Client: The target is an SGNH/GDSL hydrolase family protein from Polaribacter, possibly just one domain: SINLLSENLKLRLSVESTPFIYFQGKNIRKKVPKLPEAKEPKGSTNGPFNKTLNILSIGENTIAGAGVDYHKNGFTGSLSNTLSINLKSNINWRVYARSGYTVAQVCKKIIPKIEETTTDIIVVGMGGNDAFTLNSPKKWANSIENLITLLQNKFPDTPIFFTNMPPIKEFPAFTKPIKFVIGNLVELLGERLQVIKKRQKECFLLQ

The starting antibody Fv, with HC and LC each numbered sequentially, is: VH: EVQLVESGGGLVQPGGSLRLSCAASEFTISRYAMSWVRQAPGKGLEWVSVIHGRGKTYYADSVKGRFTISRDSSKNTLYLQMNSLRAEDTAVYYCARHGETWPPVYWGQGTLVTVSS VL: DIQMTQPPSPLFASVGDRVTITCRASQSIYVYLAWYQQKPGKAPKLLIYKADNLASGVPSRFSGSGSETEFTLTISSLQPDDFATYYCQQQFSNPYTFGQGTKVEIK

Computed backbone of the complex, before any changes:
């Protein structure tokens, strides 16, 4: 009840600012440097373990390793090192990601390229680019549900972990009005992801 | 070359049971998703069931609860157990192997099931 | 369930004609659509996968296009071997439904 009123207020303020923010957002995207994606999207963490797990990382920007030279030093490589210790397992990992893609573009252009027929863990990092396009939380949630459907069809009974959305409001390249609108949209998208996670048996949120 | 050979079709009365087999060669059946697809005489194709490489199964609503897809890796053979058969189940039943990009790529020649009094 | 709708059969055509067959999905299936050819008494044969990729061994006169809800199979110059029934199938979600088929017959 109180959360619903707060969400409606945040959304109403964001909608009323949309024409102004659209023009500002377009200008910011031209000025923000495009960081190259990481290289070598396949690797492993090996230890003194009997068990080996396979991980697929799927998504955009952070998963694509923007600003890091090699995926072994990016999100997936770092996650692999942590999971190897915590799960007492050797980890093989593969990254399928592209900077700048929305969830719908991942469904259309990334998922069809996945070569693996089985995997043990799927990690998904999405949301930033959908906020920059000012997609409604409903459209975003539908796209996430479609992504989950595609992944569950390809990898049934495989757990899917979603990363938390990045803290867009703290990015220094954004103006104050853009930070307010985009940040509110990112929070609402994250709240929608929590609702989807509760409805999907094999989906989890990473923290 | 990949080959799929269906067998076990025939005439059966309504309410009866029948088990279809699909012998696979030149690939390991458990590495790929496998489907049954049927075609009633003079009608279009209807997807019936799939079993994934890890064993998860799905069924069309029209057969759910009556048909069971399974496989035997030691015989490299796919099965469709059909119970409580109805006249509407009369069809040629095709076994198909999915490709890595997911659509059924390799098809058997089919086996006819006739459900009639 | 996702319904797949094709034009009514038969579609009459002559050798040499450009033939197009459409397929409409009841909801977005992105690019997860396949096209099959079937001749009487034979199993279906995969022609196109992922909307626009030609399957191995299929003649280049066949092509696919479209995304989301509207898809097209095109035969650029119909040959005698191409008189057959054509089915689309969505591969987005279970159940993997087929269109009802479109039979291409000689005019």
């Amino acid at each position: 009840s109180i959360n619903l009123l707060s969400e409606n207020l945040k959304l109403r303020l964001s909608v009323e600012s949309t024409p102004f923010i659209y023009f500002q957002g377009k200008n910011i995207r031209k000025k923000v440097p495009k960081l190259p994606e990481a290289k070598e999207p396949k690797g492993s963490t090996n230890g003194p373990f009997n068990k080996t797990l396979n991980i697929l990382s799927i998504g955009e920007n952070t998963i694509a390793g923007a600003g890091v030279d090699y995926h072994k030093n990016g999100f997936t490589g770092s996650l692999s090192n942590t999971l190897s210790i915590n799960l007492k397992s050797n980890i093989n990992w593969r990254v399928y990601a592209r900077s700048g893609y929305t969830v719908a573009q991942v469904c259309k252009k990334i998922i069809p390229k996945i070569e693996e027929t089985t995997t043990d863990i799927i990690v998904v990092g999405m949301g930033g680019n959908d906020a920059f396009t000012l997609n409604s939380p409903k459209k975003w949630a539908n796209s996430i549900e479609n992504l989950i459907t595609l992944l569950q069809n390809k990898f049934p009974d495989t757990p899917i972990f979603f990363t938390n959305m990045p803290p867009i409001k703290e990015f220094p390249a954004f103006t104050k009005p853009i930070k307010f609108v985009i940040g509110n949209l990112v929070e609402l998208l994250g709240e929608r992801l929590q609702v989807i996670k509760k409805r999907q048996k094999e989906c989890f949120l990473l923290q | 070359e990949v080959q799929l050979v269906e067998s076990g079709g025939g005439l059966v009365q309504p309410g009866g049971s029948l088990r279809l087999s699909c012998a696979a060669s030149e690939f390991t059946i458990s590495r790929y998703a496998m489907s049954w697809v049927r075609q009633a005489p003079g009608k279009g194709l209807e997807w019936v069931s799939v079993i994934h490489g890890r064993g998860k199964t799905y069924y069309a609503d029209s057969v759910k609860g009556r048909f069971t897809i399974s496989r035997d890796s030691s015989k490299n053979t796919l099965y469709l157990q059909m119970n409580s058969l109805r006249a509407e189940d009369t069809a040629v039943y095709y076994c198909a192997r999915h490709g890595e990009t997911w659509p059924p790529v390799y098809w058997g020649q089919g086996t006819l099931v006739t459900v009639s009094s | 369930d996702i319904q797949m709708t094709q034009p009514p059969s038969p579609l009459f055509a002559s050798v040499g004609d450009r033939v197009t067959i459409t397929c409409r999905a009841s909801q977005s299936i992105y690019v997860y659509l396949a096209w099959y050819q079937q001749k009487p008494g034979k199993a279906p044969k995969l022609l196109i996968y992922k909307a626009d990729n030609l399957a191995s061994g299929v003649p280049s006169r066949f092509s696919g296009s479209g995304s989301e809800t509207e898809f097209t199979l095109t035969i650029s110059s119909l040959q005698p071997d191409d008189f057959a029934t054509y089915y689309c199938q969505q591969q987005f979600s279970n159940p993997y439904t087929f269109g009802q088929g479109t039979k291409v017959e000689i005019k």

Consultant: Every structure and ranking here is a computed prediction, with nothing measured.

Client: What happens with leucine in place of LC Tyr30 and arginine in place of LC Tyr32?

Consultant: Tyr30 rests against the target's Ala104, Cys107 and Lys108 and hydrogen-bonds to its Asn146. Tyr32 meets target Pro112 and Leu150 and bonds to the Cys107 backbone. This candidate ranks far lower, with no reliable placement. Losing both rings probably strips the cover from a partly nonpolar patch.

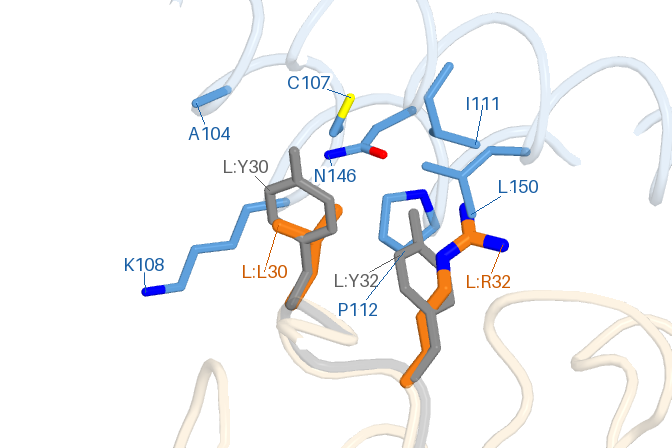
LC Tyr30 to leucine and Tyr32 to arginine, overlaid on the earlier pose near target Cys107 and Leu150, with old side chains gray, new ones orange and target residues blue. Here and below, any dashes link polar atoms that lie close in one sampled model; a bond that most other predictions lack is treated as absent in the text.

Client: And proline in place of HC Arg54, with glutamine in place of HC Trp102?

Consultant: Arg54 lies against target Thr118 and hydrogen-bonds to Thr158 and the Thr119 backbone; Trp102 grazes target Asn153. The pair ranks far lower, and the binding mode is uncertain. Proline cannot donate those bonds, though losing tryptophan may matter too.

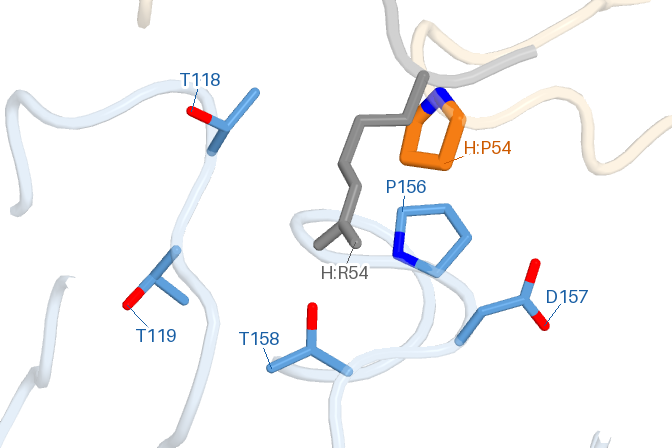
HC Arg54 to proline, near target Thr118, Thr119 and Thr158.

Client: How about tyrosine in place of HC Glu100, lysine in place of LC Tyr30 and tryptophan in place of LC Tyr32?

Consultant: Glu100 just reaches target Lys154, while the tyrosines cover the target's Cys107 and Leu150. The result ranks far lower, without a dependable pose. The new lysine may be repelled by target Lys108, and tryptophan may be too bulky.

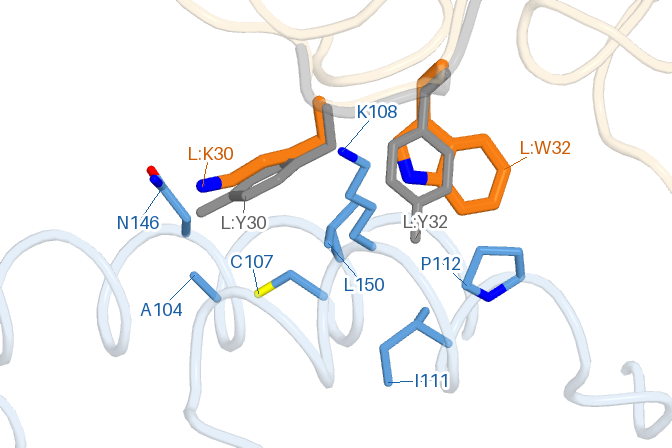
LC Tyr30 to lysine and Tyr32 to tryptophan, overlaid on the earlier pose near target Lys108 and Pro112.

Client: What of asparagine in place of LC Tyr32, leucine in place of LC Ser93 and aspartate in place of LC Tyr96?

Consultant: Tyr32 covers target Pro112 and Leu150. The other two brush target Asn153, with Ser93 also near target Thr149. This ranks far lower and cannot be placed reliably. Small, polar asparagine seems a poor partner for proline and leucine, though it isn't tested alone.

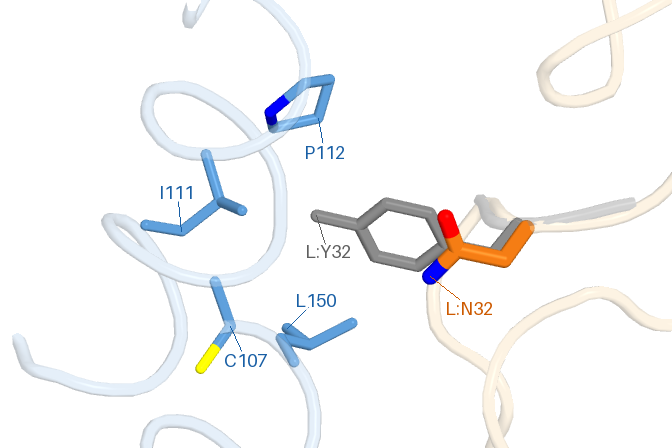
LC Tyr32 to asparagine, overlaid on the earlier pose near target Pro112 and Leu150.

Client: Suppose the LC takes phenylalanine in place of Tyr32, leucine in place of Phe92 and threonine in place of Asn94?

Consultant: Tyr32 bonds to the target's Cys107 backbone, Phe92 lies across its Asn146, Thr149 and Leu150, and Asn94 bonds to its Asn153. The trio ranks far lower, leaving no trustworthy pose. Leucine may cover that helix poorly, but any of the three could be responsible.

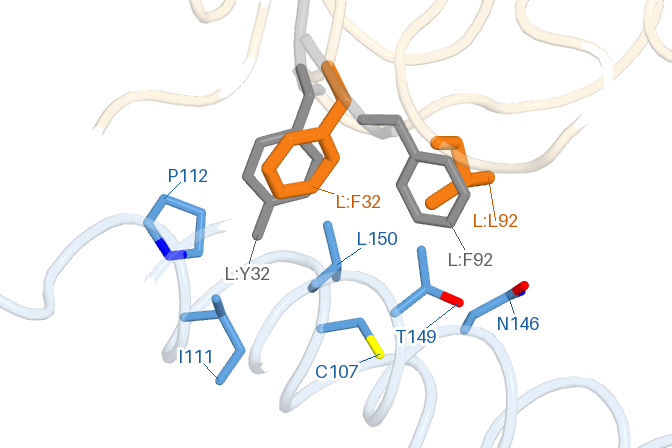
LC Tyr32 to phenylalanine and Phe92 to leucine, near target Pro112, Thr149 and Leu150.

Client: What about phenylalanine in place of both HC His52 and HC Pro104?

Consultant: His52 bonds to the target's Asn153 backbone and touches its Pro156; Pro104 has no steady contact. This candidate ranks higher and becomes the template. Phe52 rests on both target residues, while Phe104 stays clear. New hydrogen bonds link HC Glu100 to target Lys154, and LC Gln91 and Tyr96 to target Asn153. A nonpolar ring may seat better against proline, though Phe104 could help indirectly.

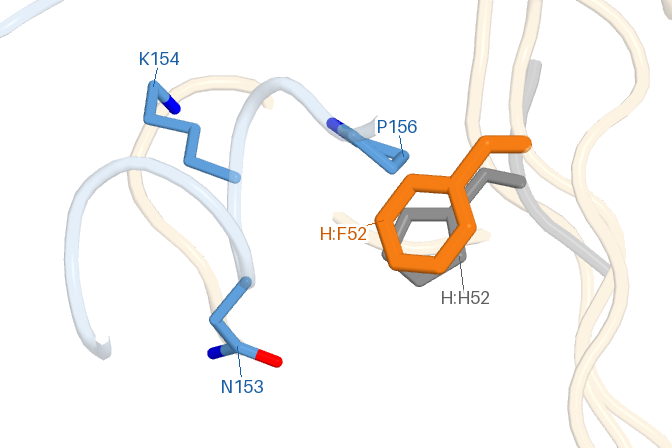
HC His52 to phenylalanine, near target Asn153, Lys154 and Pro156.

Client: And asparagine in place of HC Lys56, with tryptophan in place of HC Tyr58?

Consultant: Both touch target Pro156, Tyr58 only lightly. Together the mutations rank far lower. Asn56 meets target Pro156 and Asp157, but Trp58 finds no steady partner. HC Phe52 loses target Asn153 and LC Phe92's neighbor on the target, Leu150, is not the issue recorded here; instead LC Tyr32 loses target Ile111, suggesting a shift felt across both chains.

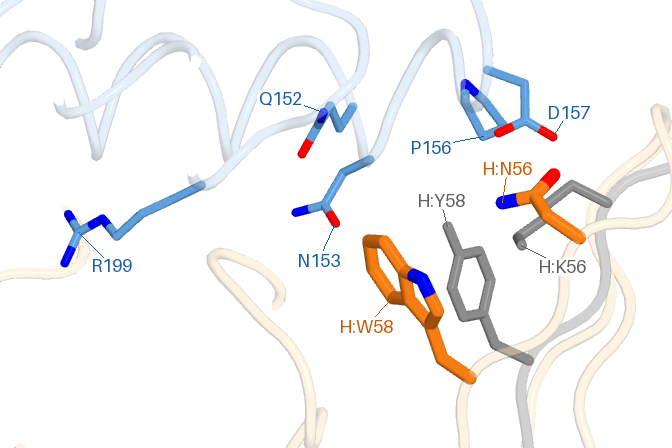
HC Lys56 to asparagine and Tyr58 to tryptophan, near target Pro156 and Asp157.

Client: How does lysine in place of both HC Arg31 and HC Arg54 fare, with alanine in place of HC Pro103?

Consultant: Arg31's backbone bonds to target Thr117. Arg54 bonds to the target's Thr119 backbone and forms a salt bridge with its Asp120. Pro103 has no steady contact. The combination ranks higher, making it the template. Both lysines preserve those interactions, Ala103 stays clear, and HC Glu100 loses its bond to target Lys154. The contacts don't explain the gain.

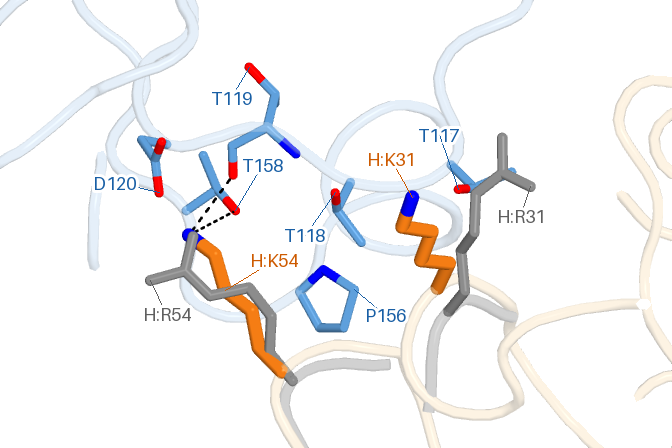
HC Arg31 and Arg54 to lysine, near target Thr117, Thr119 and Asp120.

Client: What comes of isoleucine in place of HC Tyr32, phenylalanine in place of LC Asn94 and leucine in place of LC Tyr96?

Consultant: HC Tyr32 leans on target Thr117. Asn94 skims target Asn153, while Tyr96 lies against it and hydrogen-bonds to it. This one ranks lower. Phe94 reaches Asn153, but Ile32 and Leu96 lack steady contacts, and LC Gln91 loses its bond. Nonpolar contact probably cannot replace the hydrogen bonds to that amide-bearing residue.

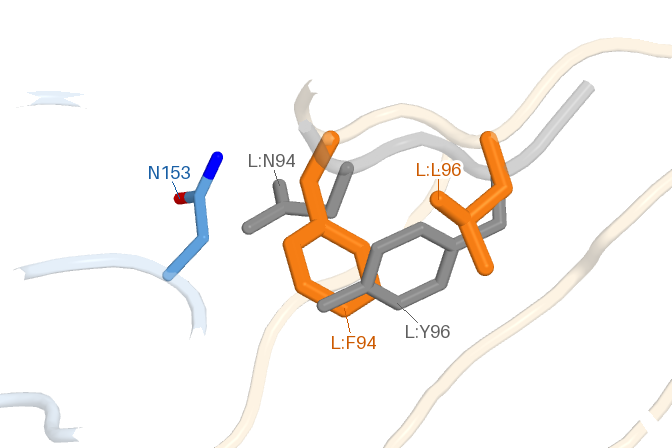
LC Asn94 to phenylalanine and Tyr96 to leucine, near target Asn153.

Client: And the HC reversions of histidine in place of Phe52, arginine in place of Lys54 and proline in place of Ala103?

Consultant: Phe52 touches target Asn153, Lys154 and Pro156, Lys54 holds target Thr119 and Asp120, and Ala103 has no steady partner. Going back ranks lower. Arg54 keeps both interactions, but His52 retains only Pro156. HC Glu100 regains its bond, yet HC Trp102 leaves target Ile111, and LC Gln91 and Tyr96 lose their Asn153 bonds. Those two bonds arrived with Phe52, which suggests it supports them.

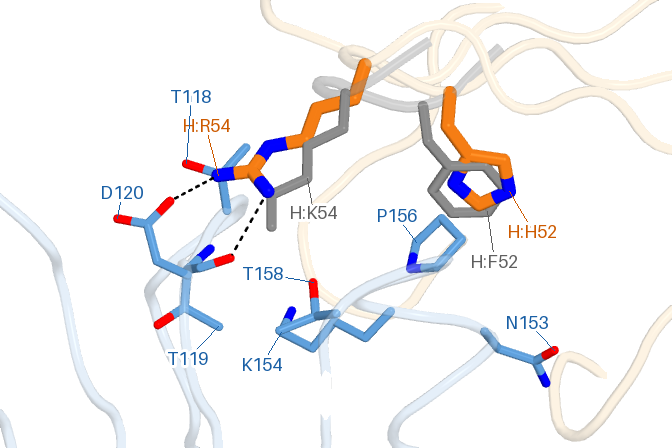
HC Phe52 to histidine and Lys54 to arginine, near target Asp120, Asn153 and Pro156.

Client: What about proline in place of HC Ala33, with phenylalanine in place of LC Tyr32?

Consultant: Ala33 has no steady contact. Tyr32 bonds to the target's Cys107 backbone and covers its Ile111, Pro112 and Leu150. The pair ranks higher and is carried forward as the template. Phe32 gives up the bond but keeps the nonpolar contacts, and Pro33 grazes target Thr117. HC Gly99 gains a backbone bond to target Lys154, and LC Tyr30 reaches target Leu150. The ring apparently matters more than its hydroxyl, so the earlier Phe32 candidate may have suffered from its other mutations.

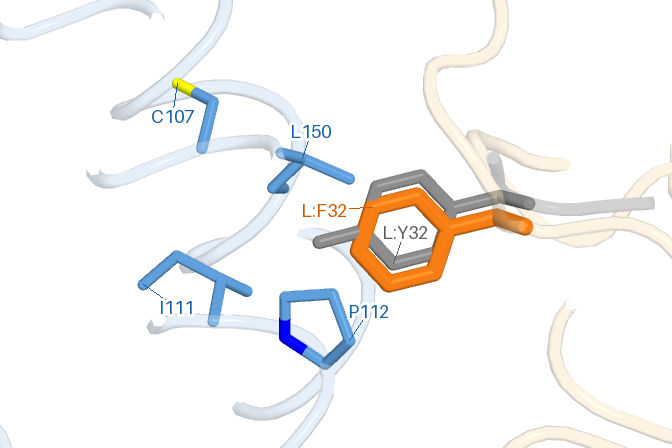
LC Tyr32 to phenylalanine, near target Ile111, Pro112 and Leu150.

Client: Suppose we have phenylalanine in place of HC Pro33, glutamate in place of HC Gly99 and leucine in place of LC Phe92?

Consultant: Pro33 skims target Thr117, Gly99 bonds to target Lys154, and Phe92 spans target Asn146, Thr149 and Leu150. The candidate ranks far lower, its placement unresolved. Larger HC side chains may crowd the interface, and Leu92 again falls under suspicion.

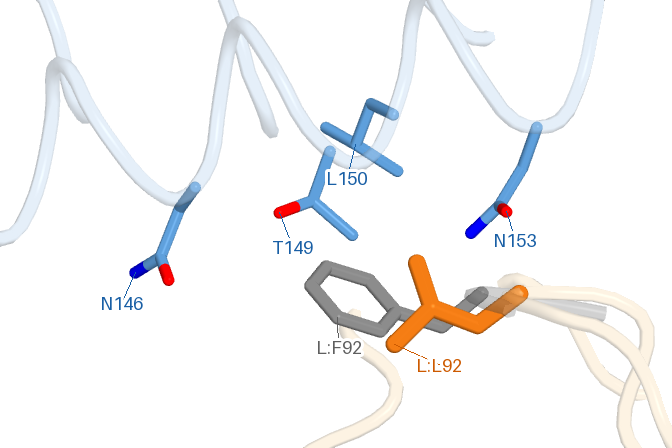
LC Phe92 to leucine, near target Asn146, Thr149 and Leu150.

Client: And proline in place of HC Glu100, with tyrosine in place of LC Phe32?

Consultant: Glu100 lightly touches target Ile114, Glu115, Thr117 and Lys154; Phe32 covers target Ile111, Pro112 and Leu150. These mutations rank lower. Tyr32 restores the bond to target Cys107, and HC Tyr58 meets target Pro156. Pro100's backbone bonds to Lys154 as HC Gly99 lets go. The hydroxyl again seems dispensable, though proline may be the real cost.

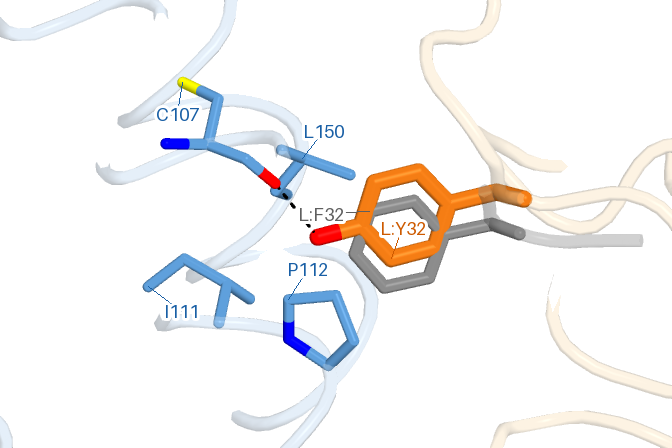
LC Phe32 to tyrosine, near target Cys107, Pro112 and Leu150.

Client: What happens with asparagine in place of HC Lys56, arginine in place of LC Tyr30 and histidine in place of LC Tyr96?

Consultant: Lys56 touches target Pro156. Tyr30 covers target Cys107, Lys108 and Leu150 and bonds to target Asn146, while Tyr96 bonds to target Asn153. This ranks far lower, with no credible pose. Arginine beside Lys108 may be unfavorable, but every candidate changing any of these positions loses ground, so the cause is unclear.

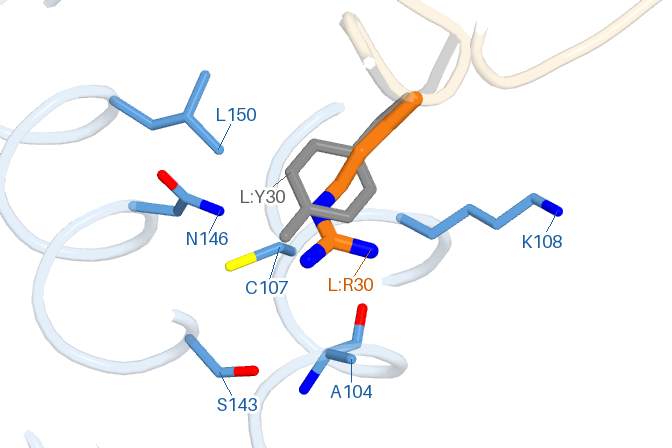
LC Tyr30 to arginine, overlaid on the earlier pose near target Lys108 and Asn146.

Client: Which design comes out best?

Consultant: The template carrying HC Lys31, Pro33, Phe52, Lys54, Ala103 and Phe104 with LC Phe32. It ranks far higher than the start, with a confidently predicted interface: VH: EVQLVESGGGLVQPGGSLRLSCAASEFTISKYPMSWVRQAPGKGLEWVSVIFGKGKTYYADSVKGRFTISRDSSKNTLYLQMNSLRAEDTAVYYCARHGETWAFVYWGQGTLVTVSS VL: DIQMTQPPSPLFASVGDRVTITCRASQSIYVFLAWYQQKPGKAPKLLIYKADNLASGVPSRFSGSGSETEFTLTISSLQPDDFATYYCQQQFSNPYTFGQGTKVEIK

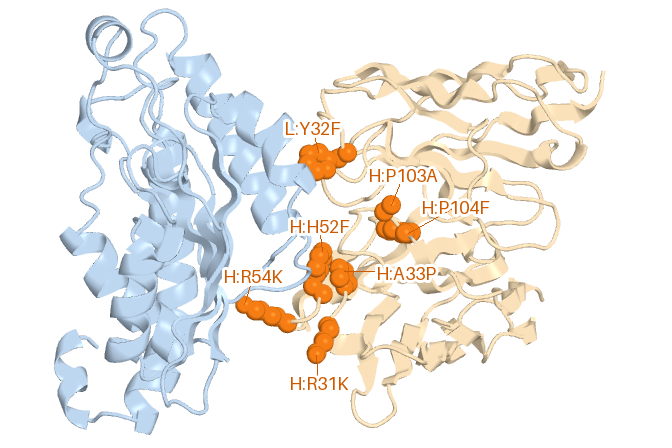
The final complex, with the target pale blue, the binder pale orange and side chains differing from the start as orange spheres.

Client: So what does this target want from a binder?

Consultant: The predictions favor aromatic rings on its helices: LC Tyr30, Phe32 and Phe92 around target Leu150, with HC Trp102 against target Ile111. Target Asn153 suits hydrogen bonds from LC Tyr96 and the LC 91, 92 and 94 backbones, with HC Phe52 and Lys56 over nearby Pro156. They also favor a positive hydrogen-bond donor at HC 54 for the target's Thr119 loop, and retain LC Ser67 and Glu68 against target Lys108.

They argue against giving up those LC rings, placing positive charge at LC 30, or putting proline at HC 54 or 100. Since mutations always come in groups, each single-position preference remains an inference.